# Shaping a helical minibinder against a Gardnerella nucleotidyltransferase

The target is a nucleotidyltransferase from Gardnerella, or possibly one domain of it: MNPPHWLSDFVLPNQDESDANYSARLFHVFEPSFNPSNIYFRDHKVIGRRRNSPQYGLYECFQHIITKDNDDKSARLFDFERAKRIKWVKDCICNYPDCKKCSYKSCEKPLVWEERYKGVTRVRILLPSARYLVVLEDAVKKHDCYYLITAFYADHDNYIDAERNRYERAKRINKTIQ

The starting design is a minibinder of 67 residues: MKLTQAQRDEGYATAFSTFIQFGKSELLDAVMEARRAHKAGESSRTLLRKLRKFDRAKRRYLREAAQ

Backbone model:
């Protein structure tokens, strides 16, 4: 099963580019879509995490997208597989509806659903064969927006299988999104 | 005295990467000032001043976190 055809190419490091320069350049690729936001999910803007300032919230989102926790969670470590996929955040949010009319025979459809998390509703967009997940928080009633919580590449089959099971549970209670 | 463009870019990128790695709001104002100076093409003296301020804020934060 192939990933959706609308996924952008990886953003790869340039020759001799330091991790610091690469990270800064990745943010320049990421930020224009979200500051100010021109990304919509079901007719509502998607913005960075809710924090004291929108810029801090967006920096926090970016951190979670290109890093992962170290073993004792004292710091976040740069993760190349996550970092190179930076464009996929926007791709998933913007393009998942196109799969309803997709003519590509082997393209795997995104799995999109709602679930409850600590008193709020979250939206999950999963590309199973691409191993990519985007998580939004539904703040439509209170703030007329969705917050981008995280997005990342998952390198373990167990994680992807667990996410598929969450989708199947959502499907049984009519919480999937098309 | 004057930084090359590569030195300017690396200096800012290091501060930005450090802020992203720690993710602490205490460093936000300092990294934003360095970003503004870098994007605006401000003098090497101004940019270095902003980068030094970020580095001092980082060192203070790390000392306090070690307590």
């Amino acid at each position: 099963m192939n990933p959706p055809h609308w996924l952008s190419d990886f953003v790869l490091p340039n020759q001799d580019e330091s991790d610091a320069n690469y990270s800064a350049r990745l943010f320049h690729v990421f930020e224009p879509s979200f500051n100010p936001s021109n990304i919509y999910f079901r007719d509502h803007k998607v913005i960075g995490r809710r924090r004291n300032s929108p810029q801090y919230g967006l920096y926090e989102c970016f951190q979670h997208i290109i890093t992962k926790d170290n073993d004792d969670k004292s710091a976040r470590l740069f993760d190349f597989e996550r970092a190179k996929r930076i464009k996929w955040v926007k791709d998933c949010i913007c393009n998942y509806p196109d799969c309803k009319k997709c003519s590509y025979k082997s393209c795997e459809k995104p799995l999109v659903w709602e679930e409850r998390y600590k008193g709020v509703t979250r939206v999950r967009i999963l590309l199973p064969s691409a191993r990519y997940l985007v998580v939004l928080e539904d703040a439509v009633k209170k703030h007329d927006c969705y917050y981008l919580i995280t997005a990342f590449y998952a390198d373990h089959d167990n994680y992807i299988d667990a996410e598929r099971n969450r989708y199947e549970r959502a499907k049984r209670i009519n919480k999937t999104i098309q | 005295m004057k930084l090359t463009q590569a030195q300017r870019d690396e200096g800012y990128a290091t501060a930005f990467s450090t802020f992203i790695q720690f993710g602490k709001s205490e460093l936000l104002d300092a990294v934003m000032e360095a970003r503004r100076a870098h994007k605006a093409g401000e003098s090497s003296r101004t940019l270095l001043r902003k980068l030094r301020k970020f580095d001092r804020a980082k060192r203070r934060y790390l000392r306090e976190a070690a307590q």

The site is a mostly helical surface. The target's Phe27, Tyr56, Tyr59 and Phe62 form an aromatic patch, bordered by small residues such as Ala20 and polar ones such as Asn21 and Glu31. The binder covers it with two helices. The first brings Glu10, Ala13, Phe16, Ser17, Phe19 and Ile20 to the interface, and the second brings Ser25, Leu28, Val31, Met32 and Arg35.

Every structure and binding outcome here is a model's prediction, not a measurement. Each variant is made from the best design so far, the incumbent, and is compared with it.

## Around the aromatic patch

What does I20F, a substitution in the binder's first helix, do? Its predicted effect is negative, and the starting design remains the incumbent. The binder's Ile20 rests against the target's Phe62 and Gln63, and its backbone makes a hydrogen bond to that glutamine. With phenylalanine, the model cannot place the binder with confidence. Both residues are hydrophobic, so the likely problem is shape: a broad, rigid ring may not fit where a compact, branched side chain does.

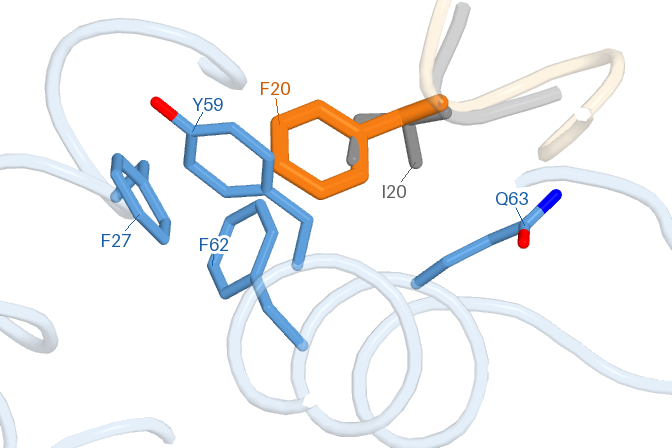
I20F is shown with the old side chain in gray, the new one in orange, and the target's Phe27, Tyr59, Phe62 and Gln63 in blue. Here and below, any dashes link polar atoms that lie close in one sampled model; only those that persist from model to model count as bonds in the text.

How do A13G and M32E fare together, one in each helix? The variant is inferior by the score, and neither substitution is kept. In the incumbent, the binder's Ala13 sits against the target's Ala20 and Asn21, while its Met32 lies on the target's Tyr59. The variant has no reliable bound arrangement. Glycine removes a methyl group and tends to loosen a helix, and glutamate puts a charge where a nonpolar chain meets a ring. Either could be responsible.

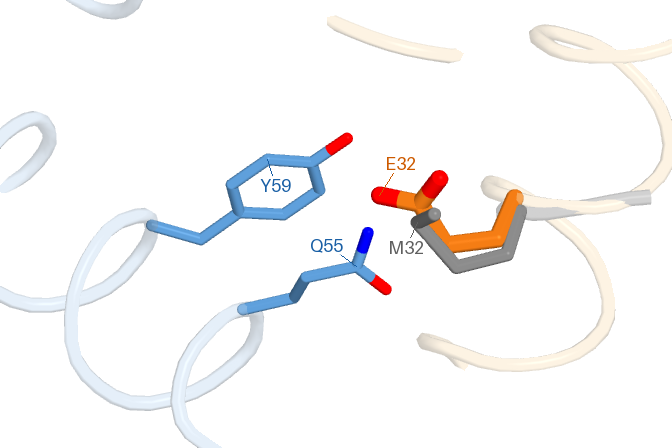
M32E appears beside the target's Gln55 and Tyr59, with the variant laid onto the earlier design's pose.

What about S25E, near the start of the second helix? By the model, this variant is far more likely to bind, and it becomes the incumbent. The old serine and the new glutamate both lie against the target's Tyr56, so the contacts alone do not explain so large a difference. A longer side chain may cover the ring better, and glutamate is generally more comfortable within a helix than serine.

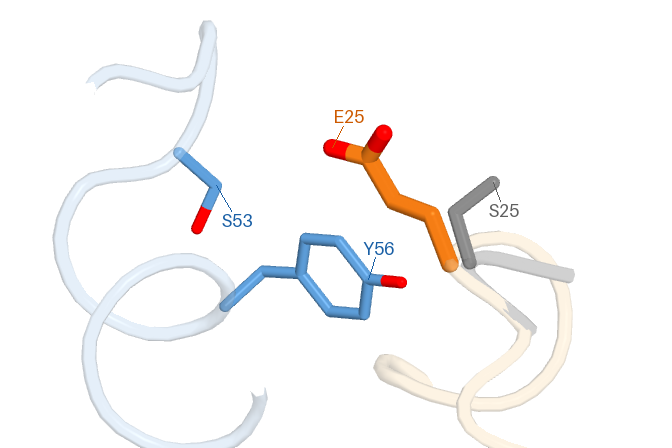
S25E is shown with the target's Ser53 and Tyr56.

What happens when F16I in the first helix is paired with L28F in the second? The predicted effect is strongly negative, and the incumbent stands. The binder's Phe16 sits at the heart of the site, among the target's Ser23, Ala24, Phe27, Tyr59 and Phe62. The binder's Leu28 meets the target's Tyr56 and Tyr59 in the starting complex. After the exchange, the model finds no convincing placement. Isoleucine may leave the ring's space poorly filled, or the new phenylalanine may crowd the tyrosines, and this variant cannot separate the two.

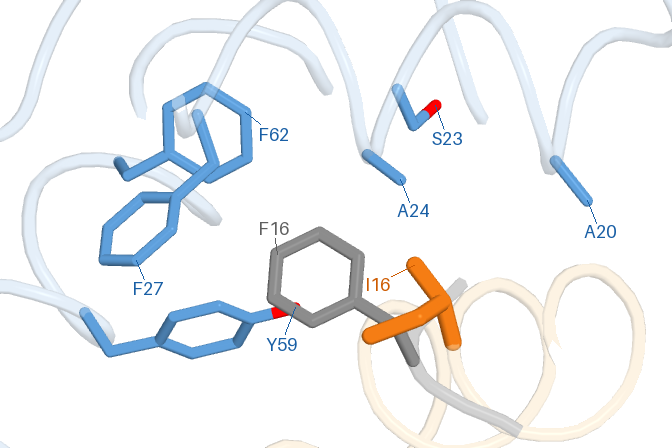
F16I is drawn among the target's Ala20, Ser23, Ala24, Phe27, Tyr59 and Phe62.

## Charged residues at the rim

Does reversing a charge with K39E, farther along the second helix, matter? The variant is superior by the score, so Glu39 is carried forward. The binder's Lys39 has no consistent partner on the target, and the glutamate only grazes the target's His28. So faint a contact is a thin explanation. The gain may instead reflect a more suitable local charge at the edge of the interface.

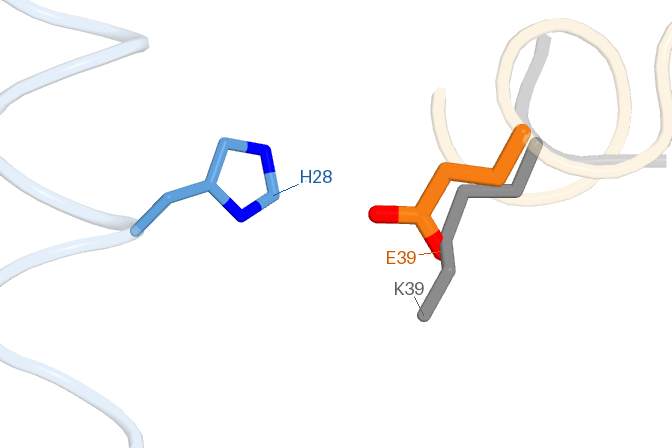
K39E is shown alongside the target's His28.

What comes of R35K, which trades one positive side chain for another in the same helix? The model makes this variant far less likely to bind, and arginine stays. The binder's Arg35 forms a salt bridge with the target's Glu31 and a hydrogen bond to its Tyr59. Lysine keeps the salt bridge and leans on the target's Phe27, but the bond to the tyrosine is gone. Arginine's flat guanidinium group can donate hydrogen bonds across a wide span, which probably lets it serve both partners here.

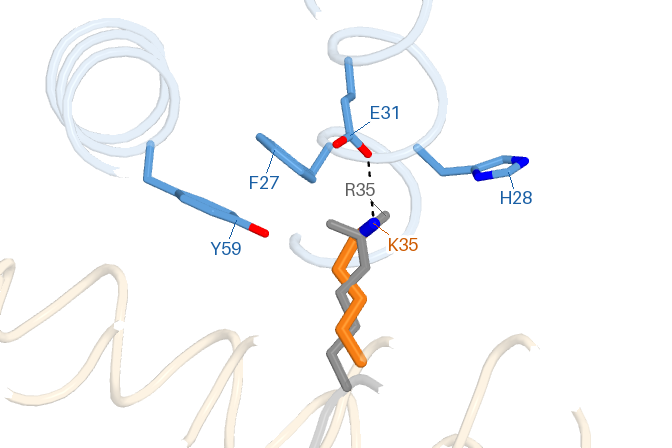
R35K appears with the target's Phe27, His28, Glu31 and Tyr59.

How does the design respond to E10F, early in the first helix? It is far inferior by the score, and the substitution is dropped. In the incumbent, the binder's Glu10 makes hydrogen bonds to the target's Ser18 and Asn21. A phenylalanine side chain can make neither, and the modelled complex becomes uncertain. This polar edge seems to call for a hydrogen-bonding partner, and it may also lack room for a ring.

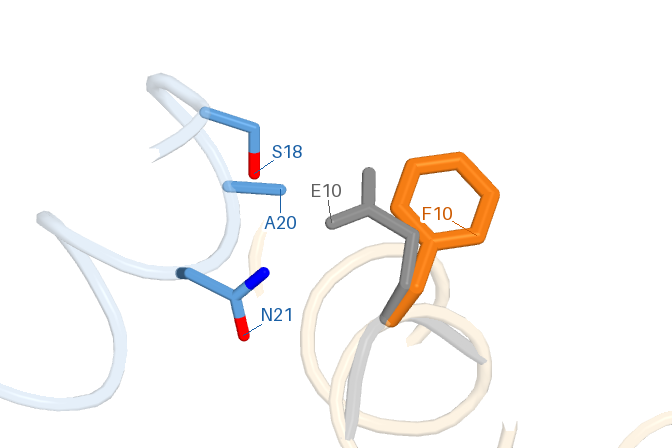
E10F is shown near the target's Ser18, Ala20 and Asn21, with the variant superimposed on the earlier design's pose.

## The end of the first helix

What does the substitution I20R bring? Its predicted effect is strongly negative, leaving the incumbent in place. The binder's Ile20 now nestles against the target's Tyr59, Phe62 and Gln63, still with its backbone hydrogen bond to the glutamine. With arginine, no dependable placement emerges. Burying a long, charged side chain among aromatic rings is probably costly. Taken with I20F, the result suggests that this position suits a hydrophobic residue of moderate size.

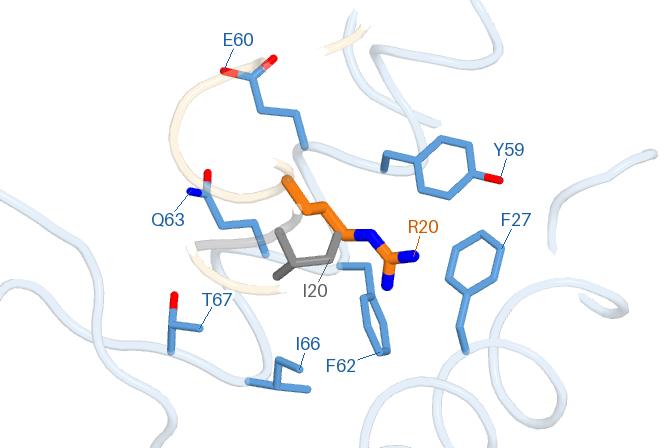
I20R, laid onto the earlier design's pose, is drawn with target residues including Phe27, Tyr59, Phe62, Gln63 and Ile66.

And Q21W, one position along? This variant is less likely to bind, by the model, and is set aside. The binder's Gln21 only brushes the target's Gln63 and Arg76. Tryptophan lies against the target's Phe78, and its backbone makes a hydrogen bond to the target's Gln63. These added contacts do not explain the loss, a reminder that touching more of the target need not improve a design.

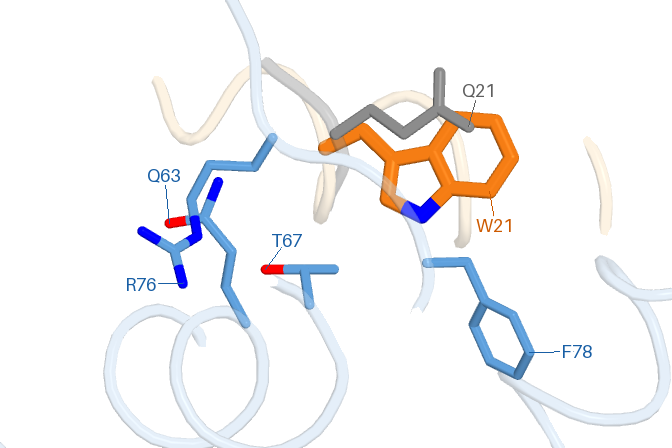
Q21W is shown with the target's Gln63, Thr67, Arg76 and Phe78.

## Along the faces of both helices

What if R35K comes together with M32V, a turn earlier in the second helix? The pair is inferior by the score, and neither is kept. The binder's Met32 reaches the target's Gln55 and Tyr59, whereas the shorter valine reaches only the glutamine. Lys35 again holds the salt bridge to the target's Glu31 and touches its Phe27, without arginine's hydrogen bond to Tyr59. Both positions thus let go of the same tyrosine. Yet the drop is smaller than with R35K alone, which the contacts do not explain, so valine cannot be assumed to do harm.

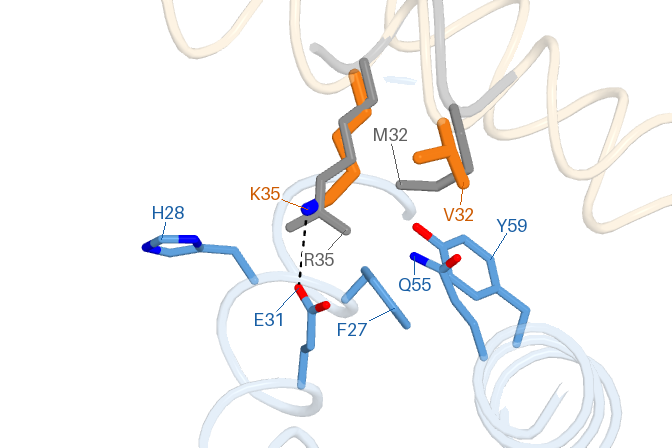
R35K and M32V appear with the target's Phe27, His28, Glu31, Gln55 and Tyr59.

Does D9S, back in the first helix, make a difference? The predicted effect is about neutral, and the incumbent keeps Asp9. That aspartate makes only glancing contact with the target's Asn21, while serine forms a hydrogen bond to it. At the margin of an interface, such a bond may simply replace one to water and bring little net gain.

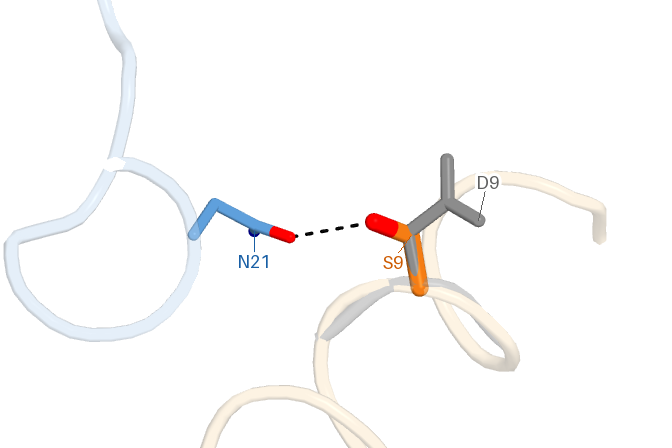
D9S is shown next to the target's Asn21.

## The flanks of the site

What follows from combining S17L in the first helix with E26R in the second? By the model, the variant is more likely to bind, and both substitutions pass into the new incumbent. The binder's Ser17 touches only the target's Ala20, but leucine extends to its Asp19 and Phe78 as well. Nearby, the binder's Gln21 gains a contact with the target's Leu77 and a hydrogen bond to the backbone of its Phe78. Binder position 26 has no lasting contact as either glutamate or arginine. Leucine is the more visible candidate for the gain, though this variant alone cannot assign the credit.

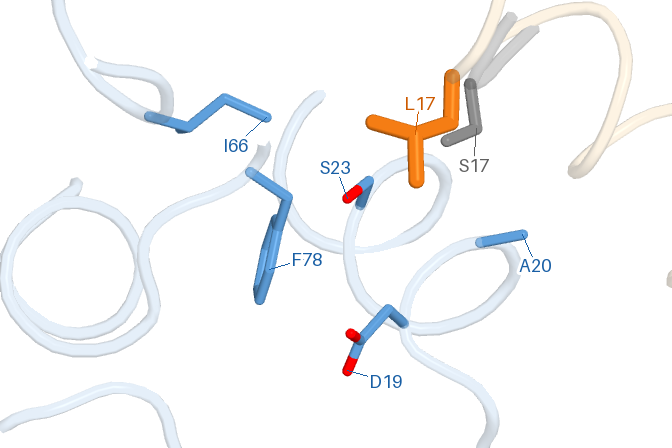
S17L is drawn with the target's Asp19, Ala20, Ser23, Ile66 and Phe78.

How does F16Y, which adds a hydroxyl group to a ring in the first helix, turn out? It is far inferior by the score, so phenylalanine stays. The binder's Phe16 is still surrounded by the target's Ser23, Ala24, Phe27, Tyr59 and Phe62, and with tyrosine the model cannot settle on a bound arrangement. The pocket probably offers the hydroxyl too little room or no good hydrogen-bonding partner. Unlike the earlier pairing of F16I with L28F, this variant shows that position 16 is sensitive in its own right.

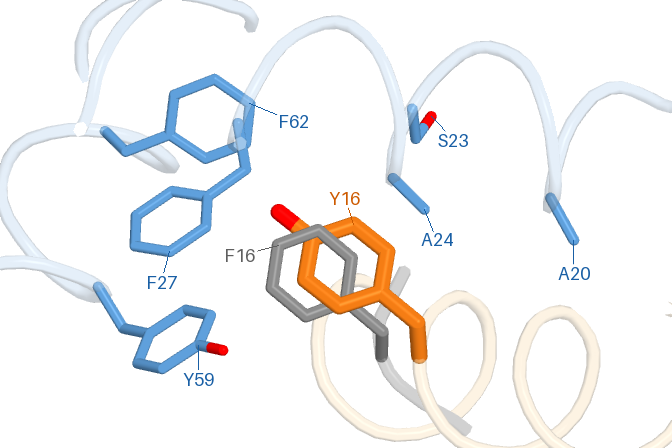
F16Y appears among the target's Ala20, Ser23, Ala24, Phe27, Tyr59 and Phe62.

What does L17Q do at the neighbouring position? The predicted effect is negative, and leucine is retained. Where the binder's Leu17 spans the target's Asp19, Ala20 and Phe78, glutamine keeps only the alanine. The binder's Ile20 also loses touch with the target's Ile66, and Gln21 gives up both the target's Leu77 and the hydrogen bond to the Phe78 backbone. Because the binder's Arg26 is unchanged, this comparison isolates position 17. A hydrophobic side chain there seems to seat the end of the helix in a way that neither serine nor glutamine does.

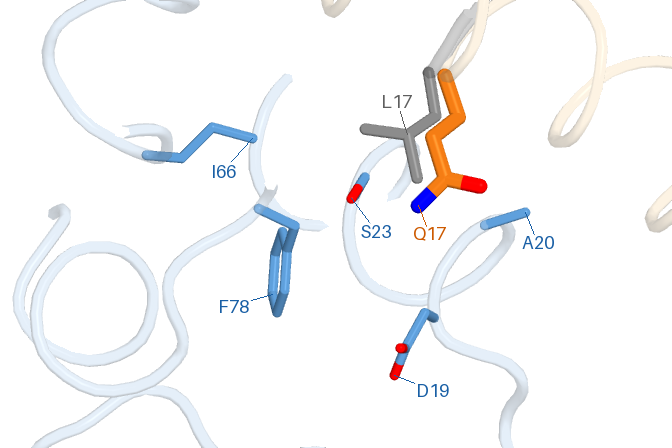
L17Q is shown with the target's Asp19, Ala20, Ser23, Ile66 and Phe78.

What is the effect of E25R, a charge reversal near the start of the second helix? The variant is about as likely to bind as the incumbent, by the model, and glutamate stays. The binder's Glu25 lies on the target's Tyr56 and, in this incumbent, makes a hydrogen bond to the backbone of the target's Ser53. Arginine keeps only the tyrosine contact. Neither the negative charge nor that bond therefore looks essential. Glutamate and arginine are both longer and more helix-friendly than serine, which may better explain the earlier gain from S25E.

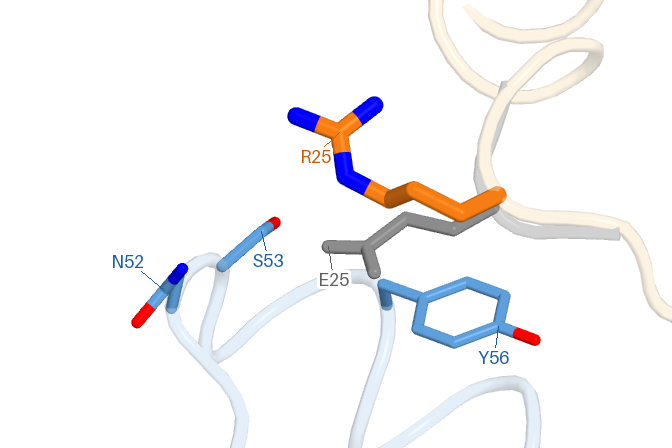
E25R is drawn beside the target's Asn52, Ser53 and Tyr56.

## The whole interface

The best design overall carries S17L, S25E, E26R and K39E. It is far superior to the starting design by the score, and its interface is predicted with confidence.

Its sequence is: MKLTQAQRDEGYATAFLTFIQFGKERLLDAVMEARRAHEAGESSRTLLRKLRKFDRAKRRYLREAAQ

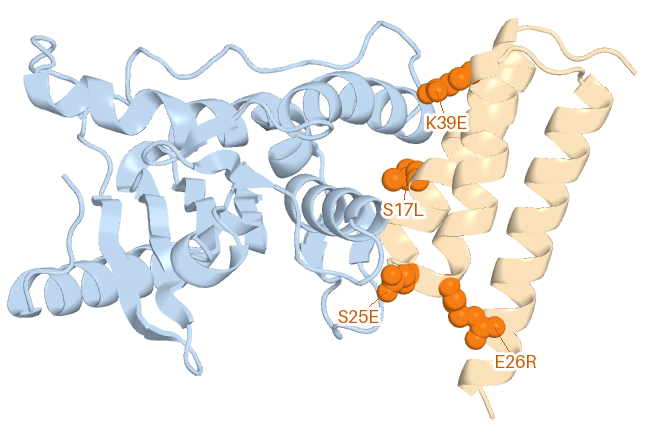
The final complex shows the target in pale blue and the binder in pale orange, with side chains that differ from the start as orange spheres.

The predictions favor a binder whose first helix presents a closely fitted hydrophobic face. That means phenylalanine at position 16 in the aromatic pocket, a compact residue such as isoleucine at 20, and leucine at 17 reaching toward the target's Phe78. On the second helix, they favor a long side chain of either charge at 25, against the target's Tyr56. The binder's Leu28 and Met32 cover the target's Tyr59, although neither is varied alone.

Around this core, the predictions favor glutamate at binder position 10 for the target's Ser18 and Asn21, and arginine at 35 for the target's Glu31 and Tyr59. They also prefer glutamine to tryptophan at 21, and glutamate to lysine at 39. The changes they argue against are a hydroxyl on the ring at 16, a ring or a long charged chain at 20, a polar residue at 17, an aromatic replacement for the hydrogen bonds at 10, and lysine as a stand-in for arginine at 35.